# Tuning a nanobody against a HicB-like antitoxin

A methionine on one helix of the target, a HicB-like antitoxin domain-containing protein, sits at the heart of this site, ringed by hydrophobic side chains of the starting nanobody. Alanines and glutamates line the same helix, and the nanobody's CDR3 reaches across to neighbouring strands.

Target: MEFTAVYIEVPEGFIAFVEELPGVNTQGETLQEARENLQEATAMVLEANRELAEQSLAGKTVVKEQFVPVP

Starting nanobody: QVQLQQSGGGLVQAGGSLRLSCAASGRTSSIYILGWFRQAPGKEREFVGGIIWDINVPTYADSVRGRFTISRDDAKATVYLQMNSLKPEDTAVYYCATLERILYPGTPILKLIWGQGTQVTVSS

Here is the predicted structure of the unmutated complex.
Amino acid sequence: MEFTAVYIEVPEGFIAFVEELPGVNTQGETLQEARENLQEATAMVLEANRELAEQSLAGKTVVKEQFVPVP
Amino acid sequence: QVQLQQSGGGLVQAGGSLRLSCAASGRTSSIYILGWFRQAPGKEREFVGGIIWDINVPTYADSVRGRFTISRDDAKATVYLQMNSLKPEDTAVYYCATLERILYPGTPILKLIWGQGTQVTVSS
């Protein structure tokens, strides 16, 4: 599954976000900085989201599996 | 804005331990996540783990889960990375980093802020 990065030019540089991933966003002073920052912001937010979800599973009997959407 | 000051690092034998510190100052109430990345020579930067600030909950990349522990001293706004059972592949420059919540006109944005980095070298 591939995601779409969007960069919006603003007076301070660029705002960046991933269209498919609500809450994954950042900024940079240049396009290249915003591009690089988006990689790190994505990693941090997705791991935080995973941990928050895991906490909601405490005490439950669960089945987990890798999910790869079929085209 | 948030400022980050790192300390710790150095040379250690495989199987050993090190503790890294990242002291946050400034607008620390706006921190969303404070964590650690590492970059080995010739490799991309990779996330190691972090702490979700408002609930004080750590999270870890799979490669370090069970070996590394992240904790926070609330009084000092300082986050620690305790690295145990170190392996030569843990050799890297370690950066603390934070996502700071800022309000860009009408839109909340996560600003990425970096510490200065510290070398960790694990010898065989």

The structures and binding effects here are all computed, not measured, so they may be mistaken. Numbering runs sequentially along each chain rather than following an antibody scheme. Every mutation is in the nanobody, and each design is built on and compared with the best design so far.

## K111R

K111R leaves predicted binding about the same. Lysine and arginine both rest against target Q27 from this CDR3 position, so the exchange preserves both charge and contact. Lysine stays.

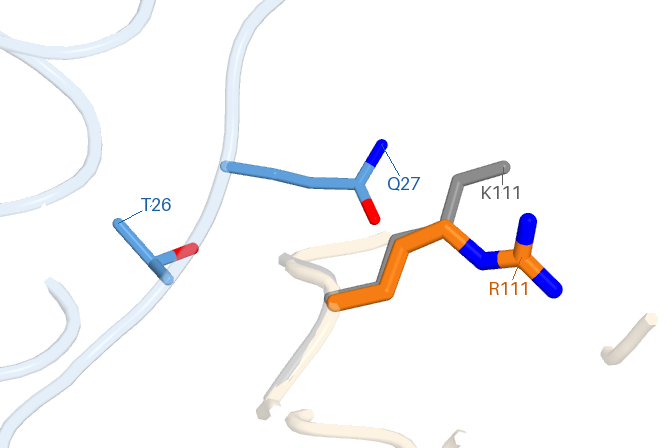
K111R beside target T26 and Q27, with the old side chain in gray, the new one in orange and target residues in blue. These views use one predicted model apiece and draw its polar contacts as dashes; the text goes by what most predictions agree on, which may be fewer bonds.

## I33F

I33F ranks worse and is dropped. In CDR1, either side chain lies against target M44 and A48. Small contacts appear elsewhere, but the nanobody's F47 loses M44, suggesting that the larger ring disturbs the packing around the methionine.

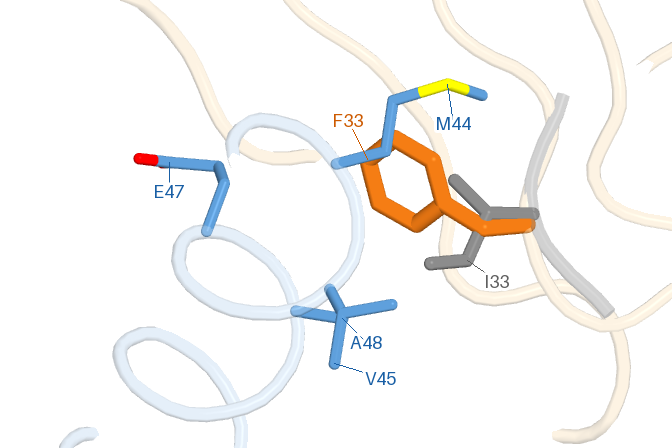
I33F with target M44, V45, E47 and A48.

## T59K

With T59K, predicted affinity falls sharply, and no reliable bound structure emerges. The CDR2 threonine, which stays, hydrogen-bonds to the backbone of target E47 and packs against E47 and E51. Those acids might seem to invite a lysine, but target R50 is also close, and a long, charged side chain may fit poorly here.

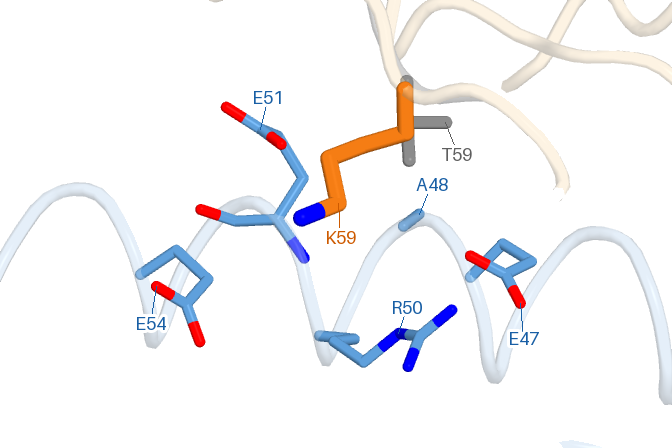
T59K overlaid on the earlier design's pose, near target E47, A48, R50 and E51.

## T98V and L110I

Together, T98V and L110I rank far worse and are discarded. The model cannot place this variant with confidence. In the original CDR3, T98 only grazes target M44, while L110 makes backbone hydrogen bonds to target N25 and T26. A branch near the backbone could upset that pairing, but either mutation may be responsible.

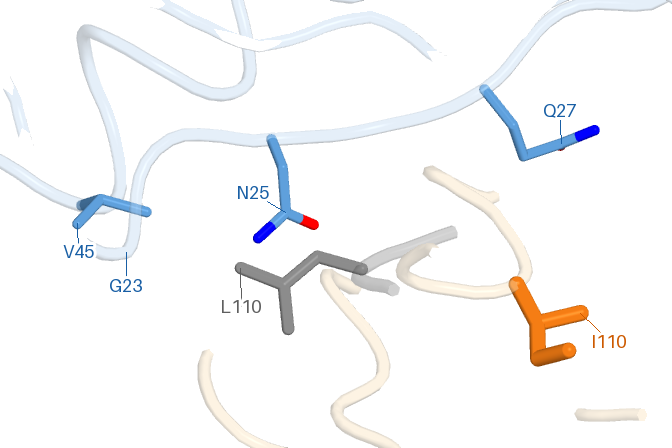
L110I superimposed on the earlier pose, with target G23, N25, Q27 and V45.

## L99V

L99V is predicted to be very harmful, leaving the binding mode uncertain. L99 in CDR3 packs against target A41 and M44. Valine is also hydrophobic but shorter, so it probably leaves a gap in the middle of the interface. Leucine stays.

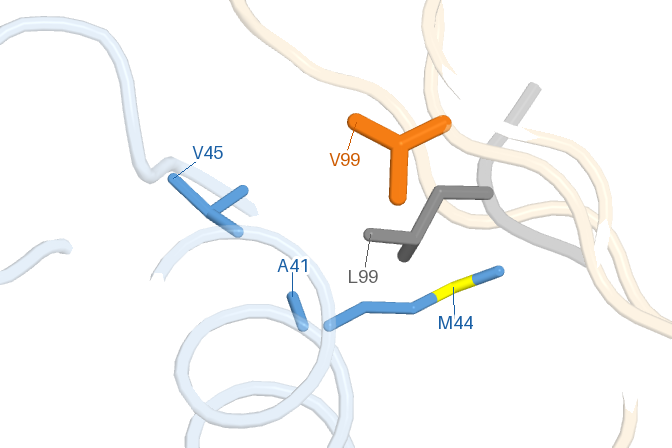
L99V with target A41, M44 and V45.

## P105A

The modelled interface improves with P105A. The CDR3 proline has no consistent target contact, whereas alanine touches target V10. Next door, the nanobody's Y104 gains packing and a backbone hydrogen bond with target E12, and its I33 reaches target V45. Removing proline's constraint plausibly lets the loop settle more closely. This becomes the best design so far.

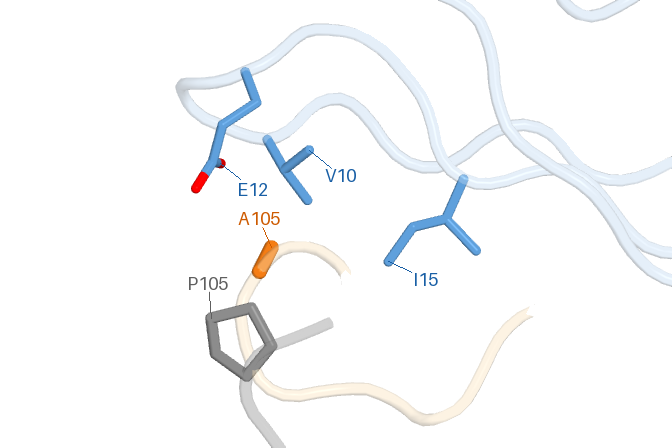
P105A near target V10, E12 and I15, with the old binder overlaid on the new pose.

## Y32S and L110K

Combining Y32S with L110K is predicted to be harmless but no help, so neither is kept. In CDR1, serine gives up tyrosine's faint contact with target V45 and N49. K110 trades packing on target N25 for a hydrogen bond to the backbone of target G23. Its backbone bonds to N25 and T26 survive, which may explain the tolerance.

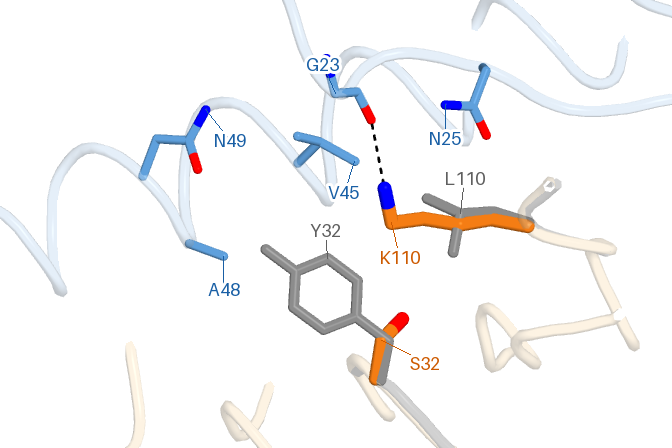
L110K and Y32S with target G23, N25, V45, A48 and N49.

## Y32K

Y32K makes no real difference to the ranking and is not adopted. Like serine, lysine finds no lasting partner on the target, so the tyrosine's light touch appears to contribute little.

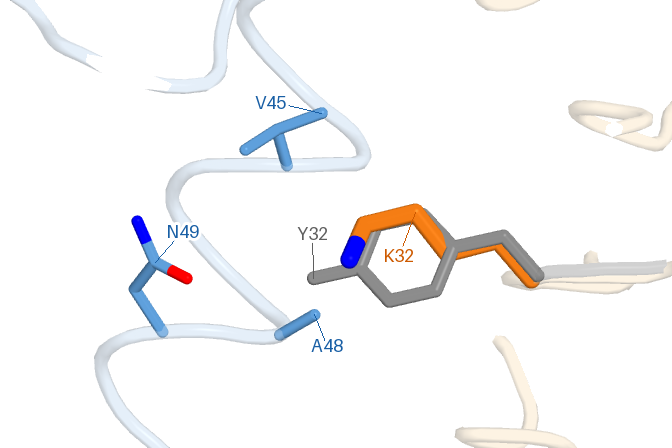
Y32K near target V45, A48 and N49.

## L112Y

Predicted binding is weaker with L112Y. Tyrosine keeps this CDR3 position's contacts with target N37 and E40 and adds M44. Despite further small gains, the nanobody's I33 loses target V45 and A48, and its W114 loses target E40. The ring seems to make room at the expense of existing packing, so leucine stays.

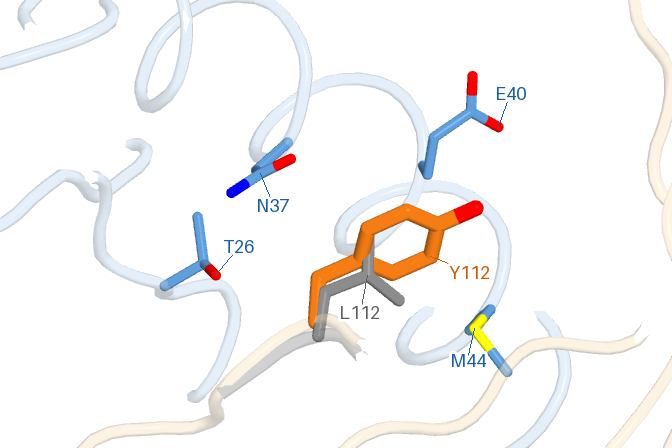
L112Y with target T26, N37, E40 and M44.

## Y32H

Y32H ranks about level with the best design so far. Histidine has no stable target contact, and the nanobody's I33 slips off target V45 and A48 without an evident penalty. Tyrosine remains, though this position seems indifferent to the replacements tried.

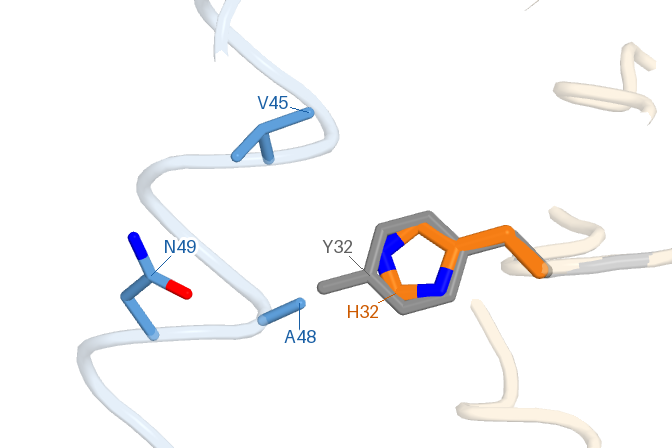
Y32H near target V45, A48 and N49.

## V57H and I109S

The modelled interface deteriorates with V57H and I109S, and both are dropped. In CDR2, histidine retains valine's packing on target E51 and Q55 and adds hydrogen bonds to them. In CDR3, serine replaces isoleucine's packing across target I15, N25, T26 and Q27 with a hydrogen bond to Q27. The polar gains may not repay the lost hydrophobic cover, although the two effects cannot be separated.

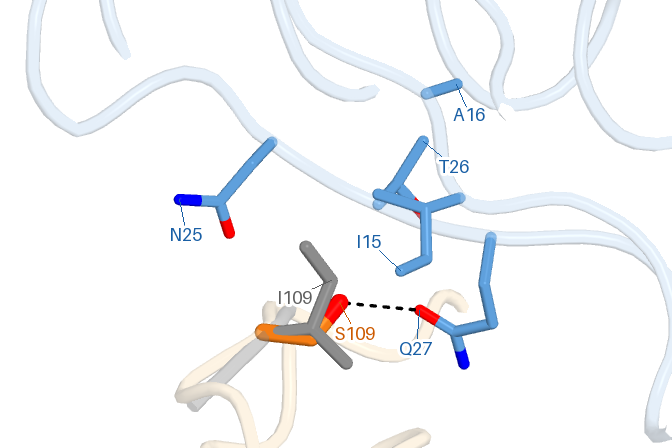
I109S with target I15, N25, T26 and Q27.

## A97N and L99F

A97N with L99F ranks far worse, yielding no trustworthy complex, and is set aside. At the base of CDR3, A97 just brushes target M44, while L99 lies against it and target A41. Crowding by phenylalanine or burial of a polar asparagine could each explain the result.

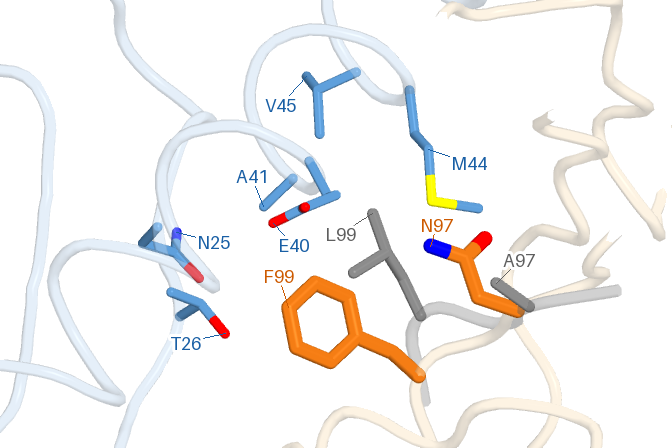
L99F and A97N laid over the earlier pose, near target E40, A41, M44 and V45.

## V57L and I109V

Predicted affinity rises with V57L and I109V. L57 still touches target E51 and Q55 and now reaches the hydrophobic L52. V109 gives up target N25 but keeps I15, T26 and Q27. The nanobody's R65 also forms a salt bridge with target E51. Modest size changes that preserve hydrophobicity seem to suit these sites, though neither can be credited alone. Both are carried forward.

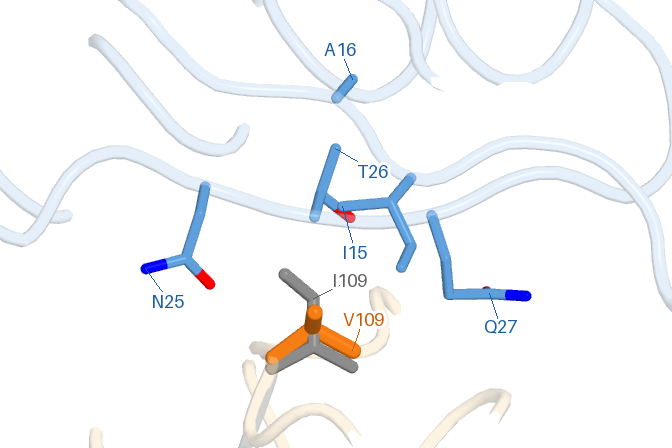
I109V with target I15, N25, T26 and Q27.

## L57Y and V109M

L57Y plus V109M makes predicted binding much weaker. Y57 loses target L52, and M109 exchanges target Q27 for N25. The nanobody's Y104 loses its packing on Q27 and its hydrogen bonds to the backbone of target E12 and G13, while gaining a different bond to E12. One or both larger side chains may displace the loops. L57 and V109 stay.

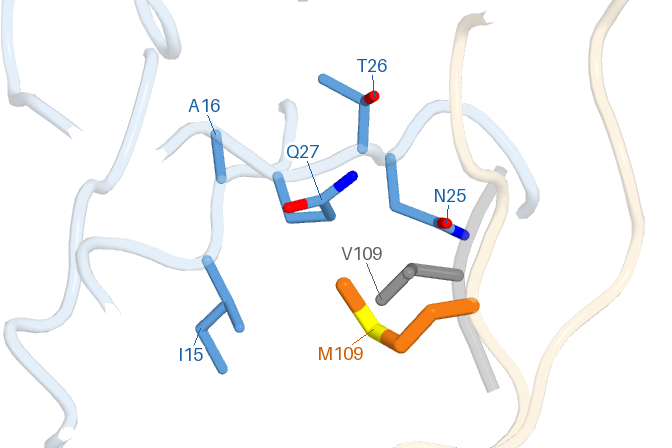
V109M with target I15, N25, T26 and Q27.

## Y104F

Y104F is predicted to be neutral. Removing the hydroxyl from this CDR3 residue costs its hydrogen bonds to the backbone of target E12, G13 and G28. The ring still packs on target V10, E12, I15 and Q27, and adds G13 and F14, although the nanobody's V109 loses I15. Ring packing thus appears able to make up for those bonds. Tyrosine is retained.

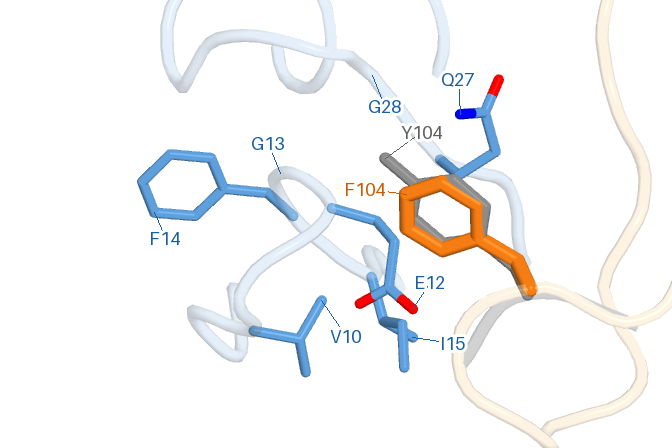
Y104F among target V10, E12, G13, F14, I15, Q27 and G28.

## T59L and L110F

The pair T59L and L110F ranks better and becomes the best design so far. L59 gives up threonine's hydrogen bond but keeps target E47 and E51 and adds A48. F110 preserves the backbone bonds to target N25 and T26 while extending to V45. The added hydrophobic contact, from either or both, apparently outweighs the losses elsewhere: the nanobody's I33 leaves V45, L57 leaves target L52, and R65 loses its salt bridge to E51.

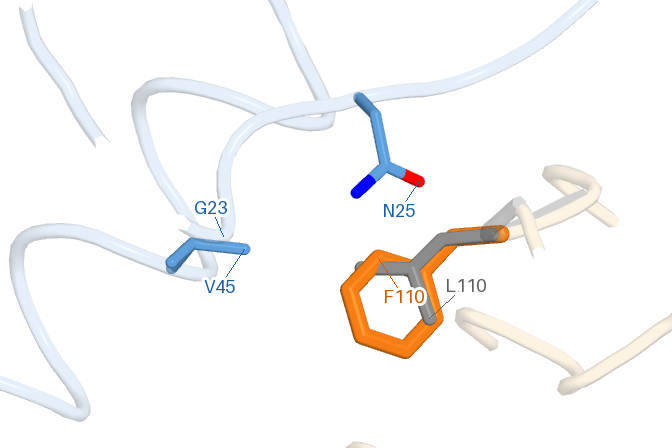
L110F with target G23, N25 and V45.

## Y104V and L112W

Predicted affinity falls steeply with Y104V and L112W, and no convincing pose remains. Valine removes the ring that spans target V10, E12, I15 and Q27. Tryptophan adds bulk beside target N37 and E40, where tyrosine already ranks worse. Either could be enough, and neither is kept.

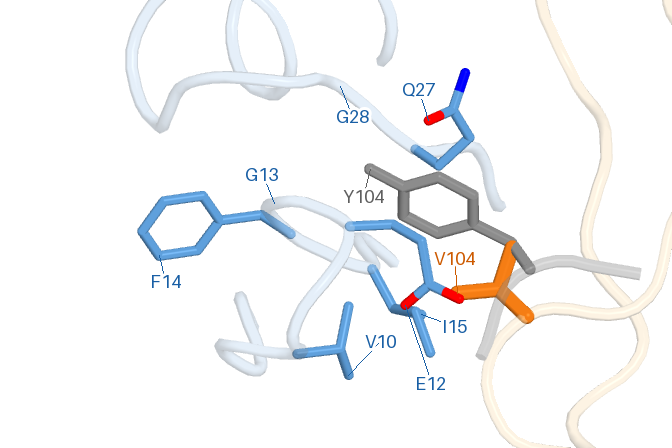
Y104V among target V10, E12, G13, F14, I15, Q27 and G28.

## What this target wants from a binder

The best design overall carries V57L, T59L, P105A, I109V and L110F. It ranks far better than the starting nanobody, and its interface is confidently predicted.

Final nanobody: QVQLQQSGGGLVQAGGSLRLSCAASGRTSSIYILGWFRQAPGKEREFVGGIIWDINLPLYADSVRGRFTISRDDAKATVYLQMNSLKPEDTAVYYCATLERILYAGTPVFKLIWGQGTQVTVSS

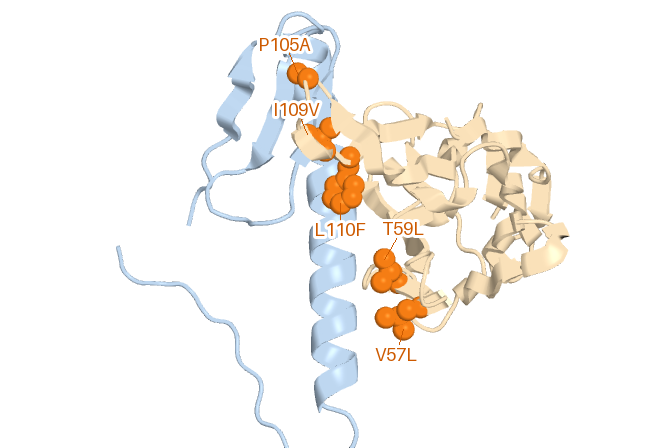
The final complex, with the target in pale blue, the nanobody in pale orange and the mutated side chains as orange spheres.

The predictions favor close-fitting hydrophobic cover around target M44, supplied by the nanobody's I33, L99 and framework residues F37 and F47. Along that helix, they favor aliphatic side chains at nanobody positions 52, 57, 59 and 112, even beside glutamates. At the edge, framework D62 and R65 form salt bridges with target R50 and E47, respectively, though neither is tested by mutation.

On the strand side, the models favor an aromatic ring at nanobody position 104, with or without its hydroxyl, alanine over proline at 105, and a compact hydrophobic residue at 109. Position 110 pairs its backbone with target N25 and T26, and phenylalanine there also reaches V45. The preferences at 57, 59, 109 and 110 rest largely on paired mutations. Positions 32 and 111 show little preference among the residues tried.

The predictions argue against aromatic bulk at 33 or 112, shortening L99, and lysine at 59. Extra hydrogen bonds do not guarantee a better rank, and the gains here come with changes that appear to refine the nonpolar fit.